# Changing a nanobody against Alba

The target was the DNA/RNA-binding protein Alba from the TACK group.

Target sequence: MSKETEIFVGKKPPMNYVLACLTAFHEGASEVVIKARGQSISKAVDVVEVIRRKFMPDAEIRKINIGTDEIPLKDGQGRRRASSISIKLGKVKKSKAK

Starting nanobody, numbered sequentially: EVQLVESGGGLVQPGRSLTLSCAASGFTFPPVIMTWYRQAPGKQRELVAFIDNSNPYYADSVKGRFTISRDNAKNSIYLQMNSLRPEDTALYYCAAFARPSEGSSGLRLYWGQGTQVTVSS

Computed backbone of the complex, before any changes:
Amino acid sequence: MSKETEIFVGKKPPMNYVLACLTAFHEGASEVVIKARGQSISKAVDVVEVIRRKFMPDAEIRKINIGTDEIPLKDGQGRRRASSISIKLGKVKKSKAK
Amino acid sequence: EVQLVESGGGLVQPGRSLTLSCAASGFTFPPVIMTWYRQAPGKQRELVAFIDNSNPYYADSVKGRFTISRDNAKNSIYLQMNSLRPEDTALYYCAAFARPSEGSSGLRLYWGQGTQVTVSS
């Protein structure tokens, strides 16, 4: 059974999220879903690109979803909308051997 | 055989310093990331610092007090811990992400056994 871990990208430096993703893969996750909203979306893309280009060049982007989340305001008076992204990244299996 | 061996832990008073060392051996390829984690009694393991080649990164709780460094010629990393506090008390682990063999596209995570740091007056 595939194991999936979600990483929500927030205010920490990108490399913190990169390390979290690498650790999740090692601990048994077959897929990691990187999620972000609003200003953190650019950072989420940076995280995925650093993983693929520097650490796991064979990792696959399996799915990208974009959308809008409606988030209740803290005071309960209405909702705000934020852009969202969800990037599913998976380990490449050994099926690439010739 | 891949091995990571930590040393340098001990009992120290608050405000003092320690240097931890982690010697890596048996890797076919040099580790791409080397990391210090710690686990305090009753708490989850937490990241302390890591270094990917020459760029260090730190947890907020230790930034400005701890310094990670790497000696590629000796396959070793170090953690200089200054201004130690009782909340720094933990078992400190070295870890490494490295390719296990030629042709491997992935990274494997290797762990050391840990070295105890106790900060108590």
């Amino acid at each position: 059974m595939s194991k999936e871990t979600e990483i929500f990208v927030g205010k920490k430096p990108p490399m913190n999220y990169v390390l979290a993703c690498l650790t999740a893969f090692h601990e048994g996750a077959s897929e990691v879903v990187i999620k972000a909203r609003g200003q953190s979306i650019s950072k989420a893309v940076d995280v995925v690109e650093v993983i693929r280009r520097k650490f796991m060049p064979d990792a696959e982007i399996r799915k990208i979803n974009i959308g809008t989340d409606e988030i209740p305001l803290k005071d309960g008076q209405g909702r705000r909308r934020a852009s969202s992204i969800s990037i599913k990244l998976g380990k490449v299996k050994k099926s690439k051997a010739k | 055989e891949v091995q990571l061996v930590e040393s340098g832990g001990g009992l120290v008073q608050p405000g003092r310093s320690l240097t931890l060392s982690c010697a890596a051996s048996g890797f076919t390829f040099p580790p791409v990331i080397m990391t210090w984690y710690r686990q305090a009694p009753g708490k989850q393991r937490e990241l302390v610092a890591f270094i990917d080649n020459s760029n260090p990164y730190y947890a907020d709780s230790v930034k400005g007090r701890f310094t990670i460094s790497r000696d590629n010629a000796k396959n070793s990393i170090y953690l200089q811990m200054n201004s130690l506090r009782p909340e720094d008390t933990a078992l400190y682990y070295c870890a490494a992400f490295a390719r296990p063999s030629e042709g491997s596209s992935g990274l494997r995570l290797y762990w050391g056994q840990g070295t105890q740091v106790t900060v108590s007056s």

All structures and effects on binding were computational predictions, not measurements.

## Round 1: Asp52→Glu, Arg99→Phe, Ser105→Thr

If made together, Asp52→Glu, Arg99→Phe and Ser105→Thr would probably improve binding. In CDR2, Asp52 had only grazed the target's Met15, whereas the longer Glu52 packed against it and formed a salt bridge with target Lys54. In CDR3, positions 99 and 105 still made only glancing contacts. The bridge plausibly helped, though no change was isolated. This variant became the current lead.

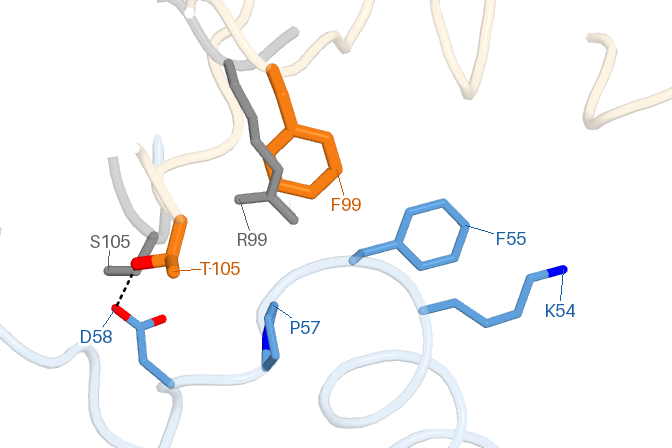
Ser105→Thr and Arg99→Phe near target Lys54, Phe55, Pro57 and Asp58, with old side chains gray, new ones orange and target residues blue. Each close-up shows one of several predicted models, with close polar atoms joined by dashes; the text goes by what most predictions agree on, which may be fewer bonds.

## Round 2: Glu52→Asp, Ser54→Gly, Thr105→Ser

By the model's reckoning, the Glu52→Asp, Ser54→Gly and Thr105→Ser variant bound more weakly than the current lead. Asp52 kept the salt bridge, position 54 had no steady contact either way, and Ser105 no longer brushed target Pro57. Elsewhere, the binder lost packing on target Met15 and Leu22 but gained some on Leu19 and Thr23, leaving the cause unclear. The changes were dropped.

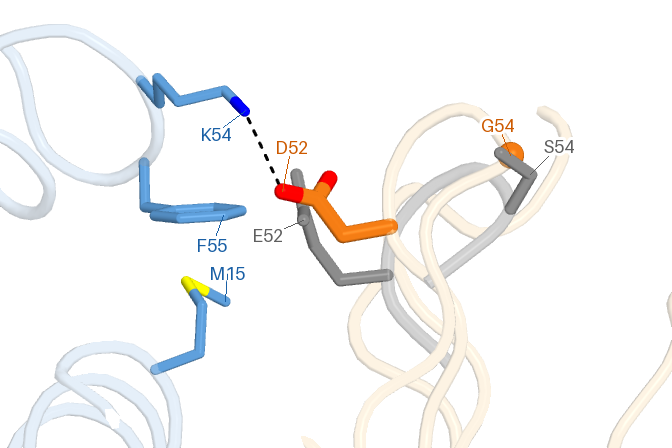
Glu52→Asp and Ser54→Gly with target Met15, Lys54 and Phe55.

## Round 3: Val32→Glu, Leu107→Gln, Leu109→Tyr

Here Val32→Glu, Leu107→Gln and Leu109→Tyr sharply lowered predicted binding and were discarded. The variant could not be placed reliably on the target. Val32 and Leu107 had both rested against target Phe55, and Leu109 against target His26. Charged or polar groups probably suited the nonpolar Phe55 patch poorly, since burying them costs favorable interactions with water.

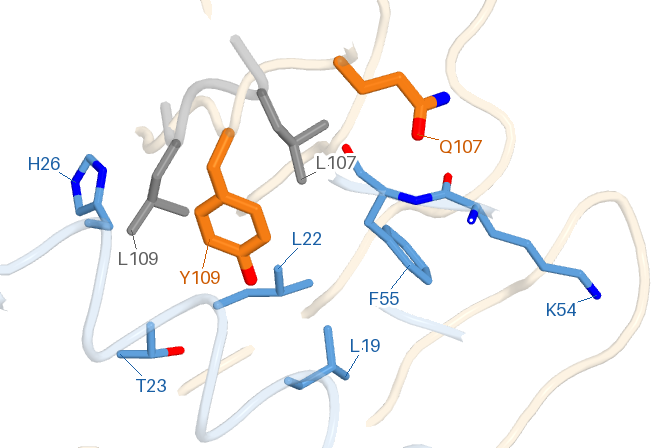
Leu107→Gln and Leu109→Tyr with target Leu22, His26 and Phe55.

## Round 4: Phe29→Val, Ile33→Leu, Gly106→Glu

Phe29→Val, Ile33→Leu and Gly106→Glu left the nanobody a stronger predicted binder. In CDR1, Leu33 lay against target Met15 and Phe55, as isoleucine had, while positions 29 and 106 made no lasting contact before or after. The contacts did not explain the gain. All three changes were carried forward.

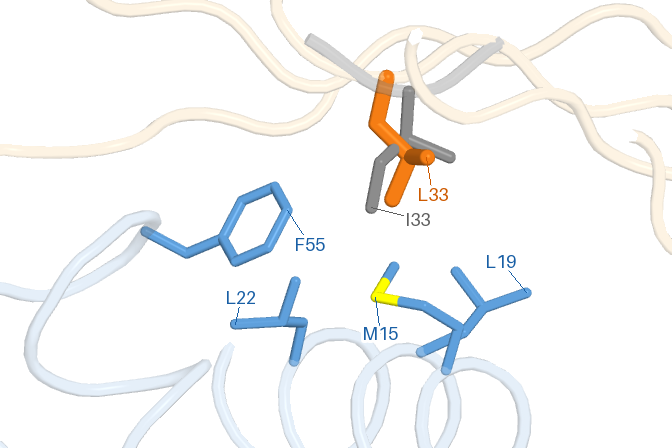
Ile33→Leu with target Met15, Leu19, Leu22 and Phe55.

## Round 5: Leu109→Arg

For Leu109→Arg, the prediction was better binding. Arginine preserved leucine's packing against target His26 and added a salt bridge to target Glu27, while the binder's Phe99 settled against target Pro57. A long hydrocarbon stem ending in a positive charge seemed well matched to a ring beside an acid. The change joined the current lead.

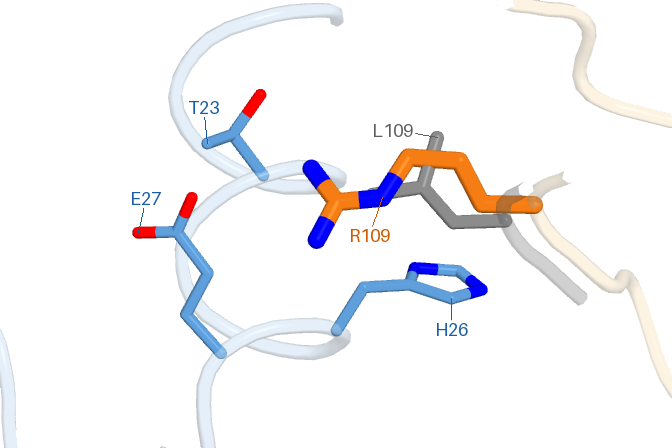
Leu109→Arg with target Thr23, His26 and Glu27.

## Round 6: Val32→Tyr, Thr105→Arg, Arg109→His

Had Val32→Tyr, Thr105→Arg and Arg109→His been made, binding would probably have been badly compromised. Tyr32 still met target Phe55, and Arg105 traded packing on target Pro57 and a hydrogen bond to Asp58 for a salt bridge with that aspartate. However, the bridges to target Glu27 and Lys54 both disappeared, which may have outweighed the new one. The current lead stood.

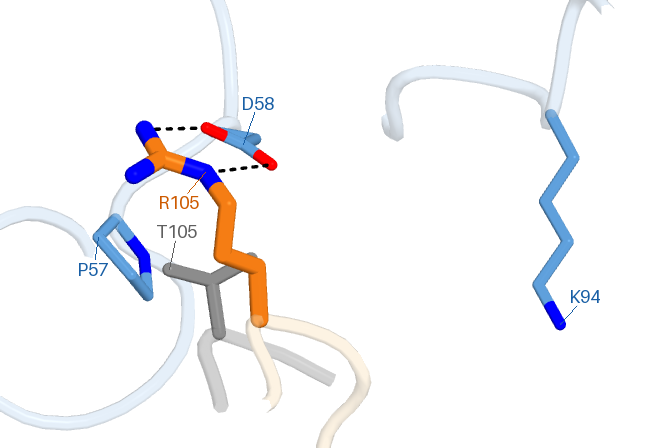
Thr105→Arg with target Pro57, Asp58 and Lys94.

## Round 7: Leu33→Ile, Phe50→Ile, Phe99→Val

The model judged the Leu33→Ile, Phe50→Ile and Phe99→Val variant far weaker than the current lead, and it was set aside. No dependable binding arrangement emerged. Phe50 had covered target Met15, Asn16 and Leu19, while Leu33 and Phe99 had met target Phe55. Because earlier designs tolerated Ile33, losing two broad aromatic rings was the likelier cause.

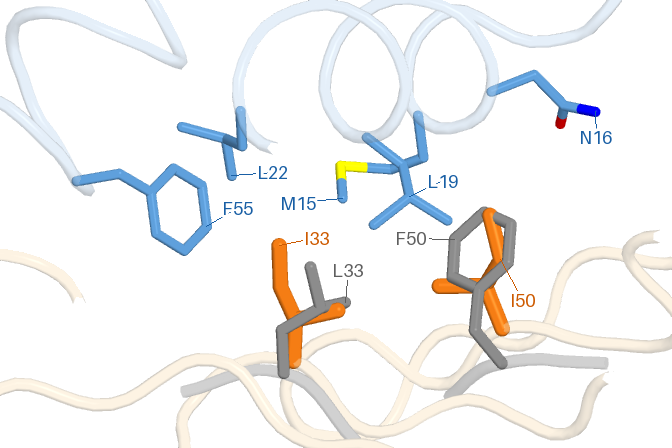
Phe50→Ile and Leu33→Ile with target Met15, Asn16, Leu19 and Phe55.

## Round 8: Pro56→Gly

Here Pro56→Gly kept predicted binding about steady. Neither residue at this CDR2 position contacted the target consistently, which may explain why exchanging rigid proline for flexible glycine mattered little. The current lead stayed as it was.

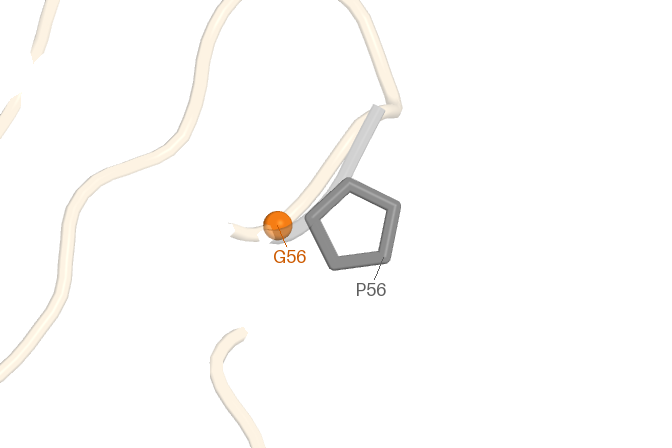
Pro56→Gly, with no target residue close enough to draw.

## Round 9: Glu52→Arg

Glu52→Arg left the nanobody a far weaker predicted binder, without a trustworthy placement on the target. Glutamate had packed against target Met15 and paired with Lys54. Reversing its charge probably turned attraction to that lysine into repulsion, and added bulk as well. Glu52 stayed.

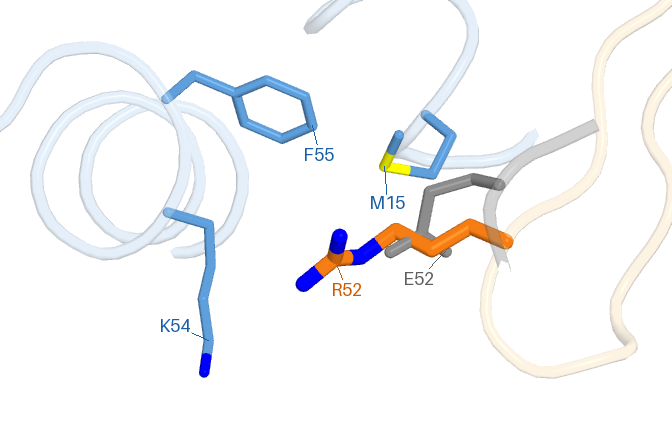
Glu52→Arg with target Met15, Lys54 and Phe55.

## Round 10: Phe99→Tyr

The computed verdict on Phe99→Tyr was much worse binding. Phenylalanine had packed against target Phe55 and Pro57; tyrosine instead hydrogen-bonded to the backbone of target Lys54 and Phe55. One added hydroxyl thus apparently exchanged valuable nonpolar packing for polar bonds that did not repay the loss. Phe99 was retained.

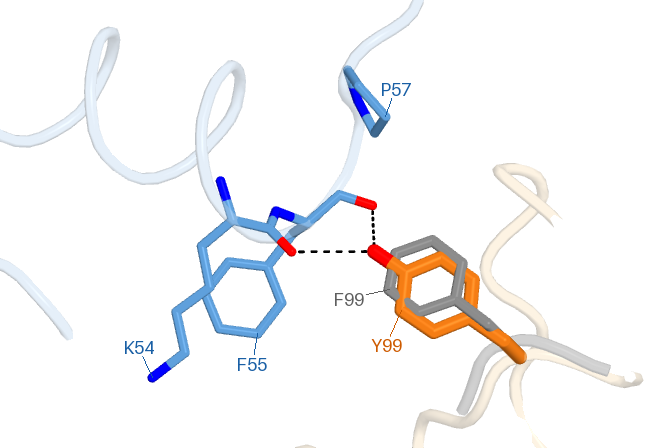
Phe99→Tyr with target Lys54, Phe55 and Pro57.

## Round 11: Thr35→Ser, Phe50→Tyr, Thr105→Ile

If introduced, Thr35→Ser, Phe50→Tyr and Thr105→Ile would probably weaken binding greatly. Ser35 lost a faint contact with target Leu19, and Tyr50 kept its packing while adding hydrogen bonds to the backbone of target Met15 and Asn16. Ile105, lacking a hydroxyl, lost the hydrogen bond to target Asp58, and the binder's Leu33 shifted from target Phe55 to Leu19. Again, new hydrogen bonds did not ensure a gain, and the variant was dropped.

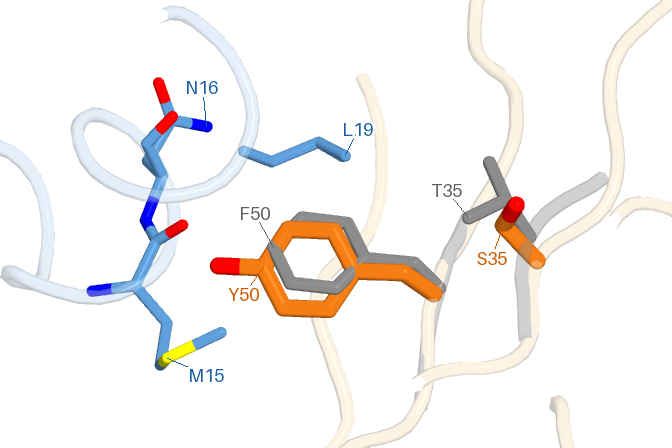
Phe50→Tyr and Thr35→Ser with target Met15, Asn16 and Leu19.

## Round 12: Pro30→Ser, Ser54→Gly, Pro56→Gly

By the model's estimate, the Pro30→Ser, Ser54→Gly and Pro56→Gly variant bound more strongly than the current lead, and so replaced it. None of these positions held a steady contact before or after, but Leu33 gained packing on target Leu19, and Glu52 on target Phe55. Greater loop flexibility may have let those neighbors settle, although Pro56→Gly alone had made little difference.

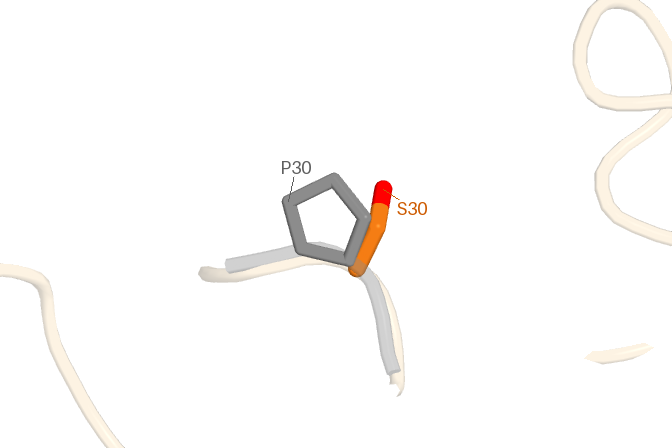
Pro30→Ser, with no target residue close enough to draw.

## Round 13: Phe97→Val

Here Phe97→Val lowered predicted binding steeply, and no convincing complex formed. In CDR3, Phe97 had spanned Leu19, Leu22 and His26 along one face of a target helix. Valine was probably too short to cover those successive turns. The change was rejected.

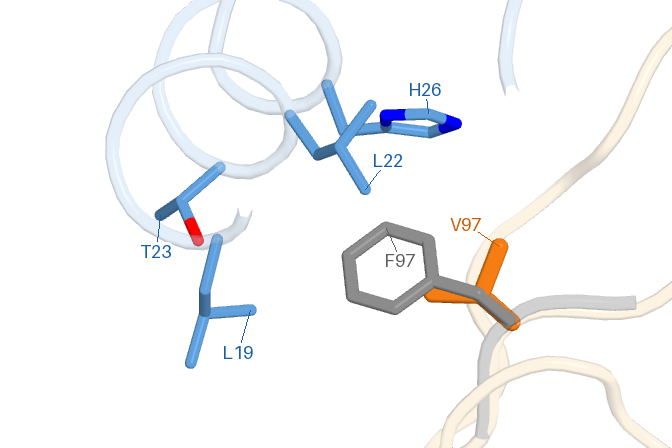
Phe97→Val laid onto the earlier design's pose, with target Leu19, Leu22, Thr23 and His26.

## Round 14: Phe97→Leu

Phe97→Leu left the nanobody a much weaker predicted binder, again with no reliable placement. Although larger than valine, leucine apparently could not replace the ring against target Leu19, Leu22 and His26 either. This suggested a need for size and flatness beyond simple hydrophobicity. Phe97 remained.

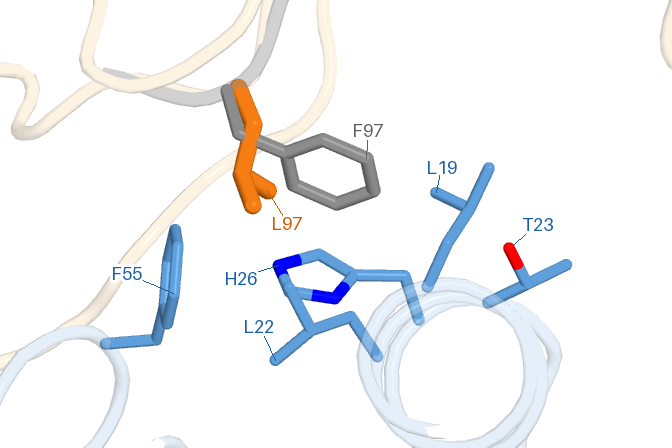
Phe97→Leu laid onto the earlier design's pose, with target Leu19, Leu22, His26 and Phe55.

## Round 15: Asn53→Gln, Thr105→Ala, Leu107→Asn

For Asn53→Gln, Thr105→Ala and Leu107→Asn, the forecast was far worse binding, and the bound geometry was uncertain. Asn53 had only skimmed target Lys54, but Thr105 had engaged target Pro57 and Asp58, and Leu107 had packed against target Leu22 and Phe55. As in round 3, a polar amide at 107 was suspect but not isolated. Nothing was kept.

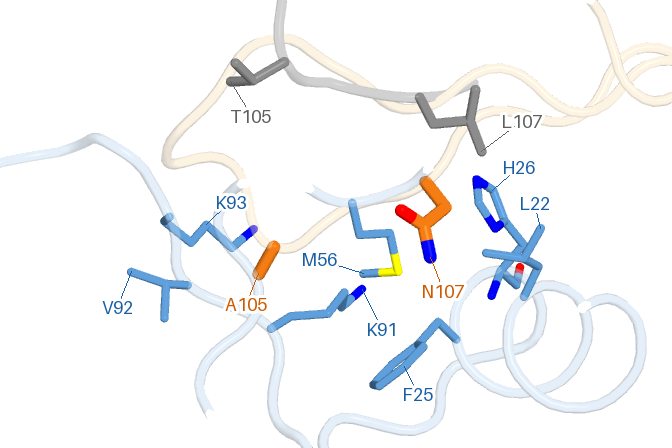
Leu107→Asn and Thr105→Ala laid onto the earlier design's pose, with target Leu22, Phe25 and His26.

## Round 16: Phe97→Leu, Thr105→Arg, Arg109→Gln

With Phe97→Leu, Thr105→Arg and Arg109→Gln, binding would probably suffer severely. Leu97 reached only target Leu22, Arg105 merely brushed target Asp58, and neutral Gln109 lost the bridge to target Glu27. The binder's Leu107 also let go of target Leu22 and His26. Given round 14, Phe97→Leu alone might have accounted for the drop. The current lead held.

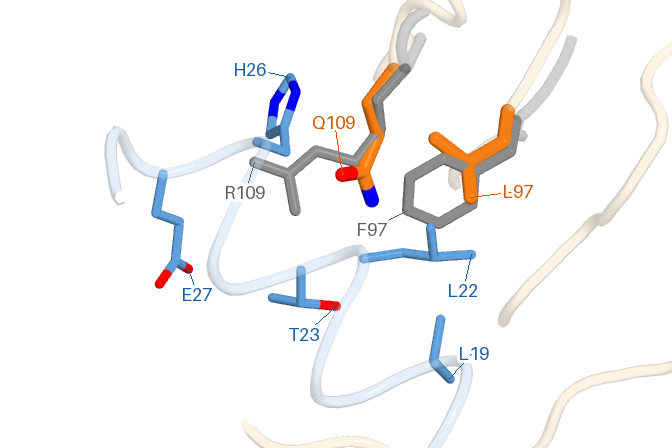
Phe97→Leu and Arg109→Gln with target Leu19, Leu22, His26 and Glu27.

## Round 17: Leu33→Ile, Glu52→Asp, Arg109→Leu

The model rated the Leu33→Ile, Glu52→Asp and Arg109→Leu variant weaker than the current lead. Ile33 lost target Leu19, Asp52 kept its salt bridge but lost target Phe55, and Leu109 could not pair with target Glu27. Undoing round 5 probably contributed. The changes were not adopted.

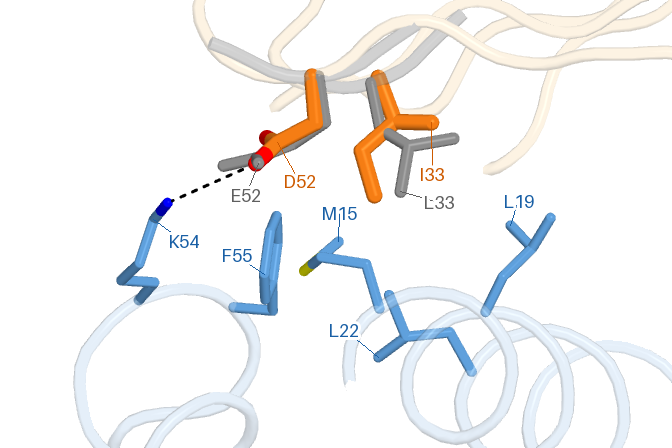
Leu33→Ile and Glu52→Asp with target Met15, Leu19, Lys54 and Phe55.

## The final design

The best design came from round 12 and accumulated the changes of rounds 1, 4, 5 and 12. It was predicted to bind far better than the starting nanobody, through a confidently modelled interface.

Final sequence: EVQLVESGGGLVQPGRSLTLSCAASGFTVSPVLMTWYRQAPGKQRELVAFIENGNGYYADSVKGRFTISRDNAKNSIYLQMNSLRPEDTALYYCAAFAFPSEGSTELRRYWGQGTQVTVSS

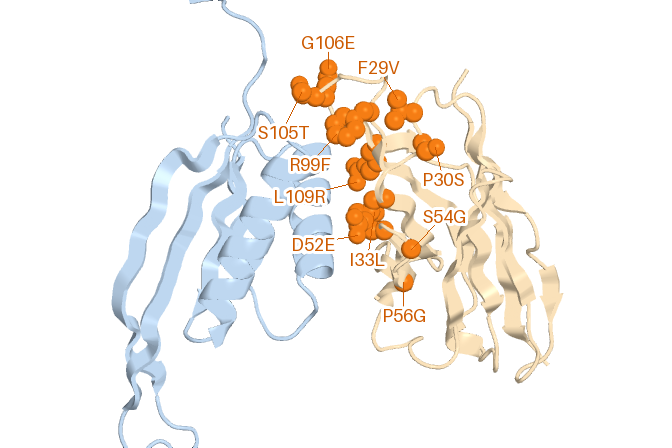
The whole final complex, with the target pale blue, the binder pale orange and side chains that differ from the start as orange spheres.

## What this target wanted

The predictions favored a hydrophobic center, with binder Phe50 and Phe97 against the target helix bearing Met15, Leu19 and Leu22, and binder Val32, Leu33, Phe99 and Leu107 around target Phe55. Single changes supported phenylalanine at 97 and 99; evidence for the others came from combinations.

Around this center they favored complementary polar groups: an acid at 52, probably best glutamate, facing target Lys54; arginine at 109 joining framework Arg45 at target Glu27; and, less certainly, threonine at 105 meeting target Pro57 and Asp58. They argued against shrinking Phe97, adding a hydroxyl to Phe99, reversing the charge at 52 or removing it at 109, and, more tentatively, placing polar side chains at 32 or 107.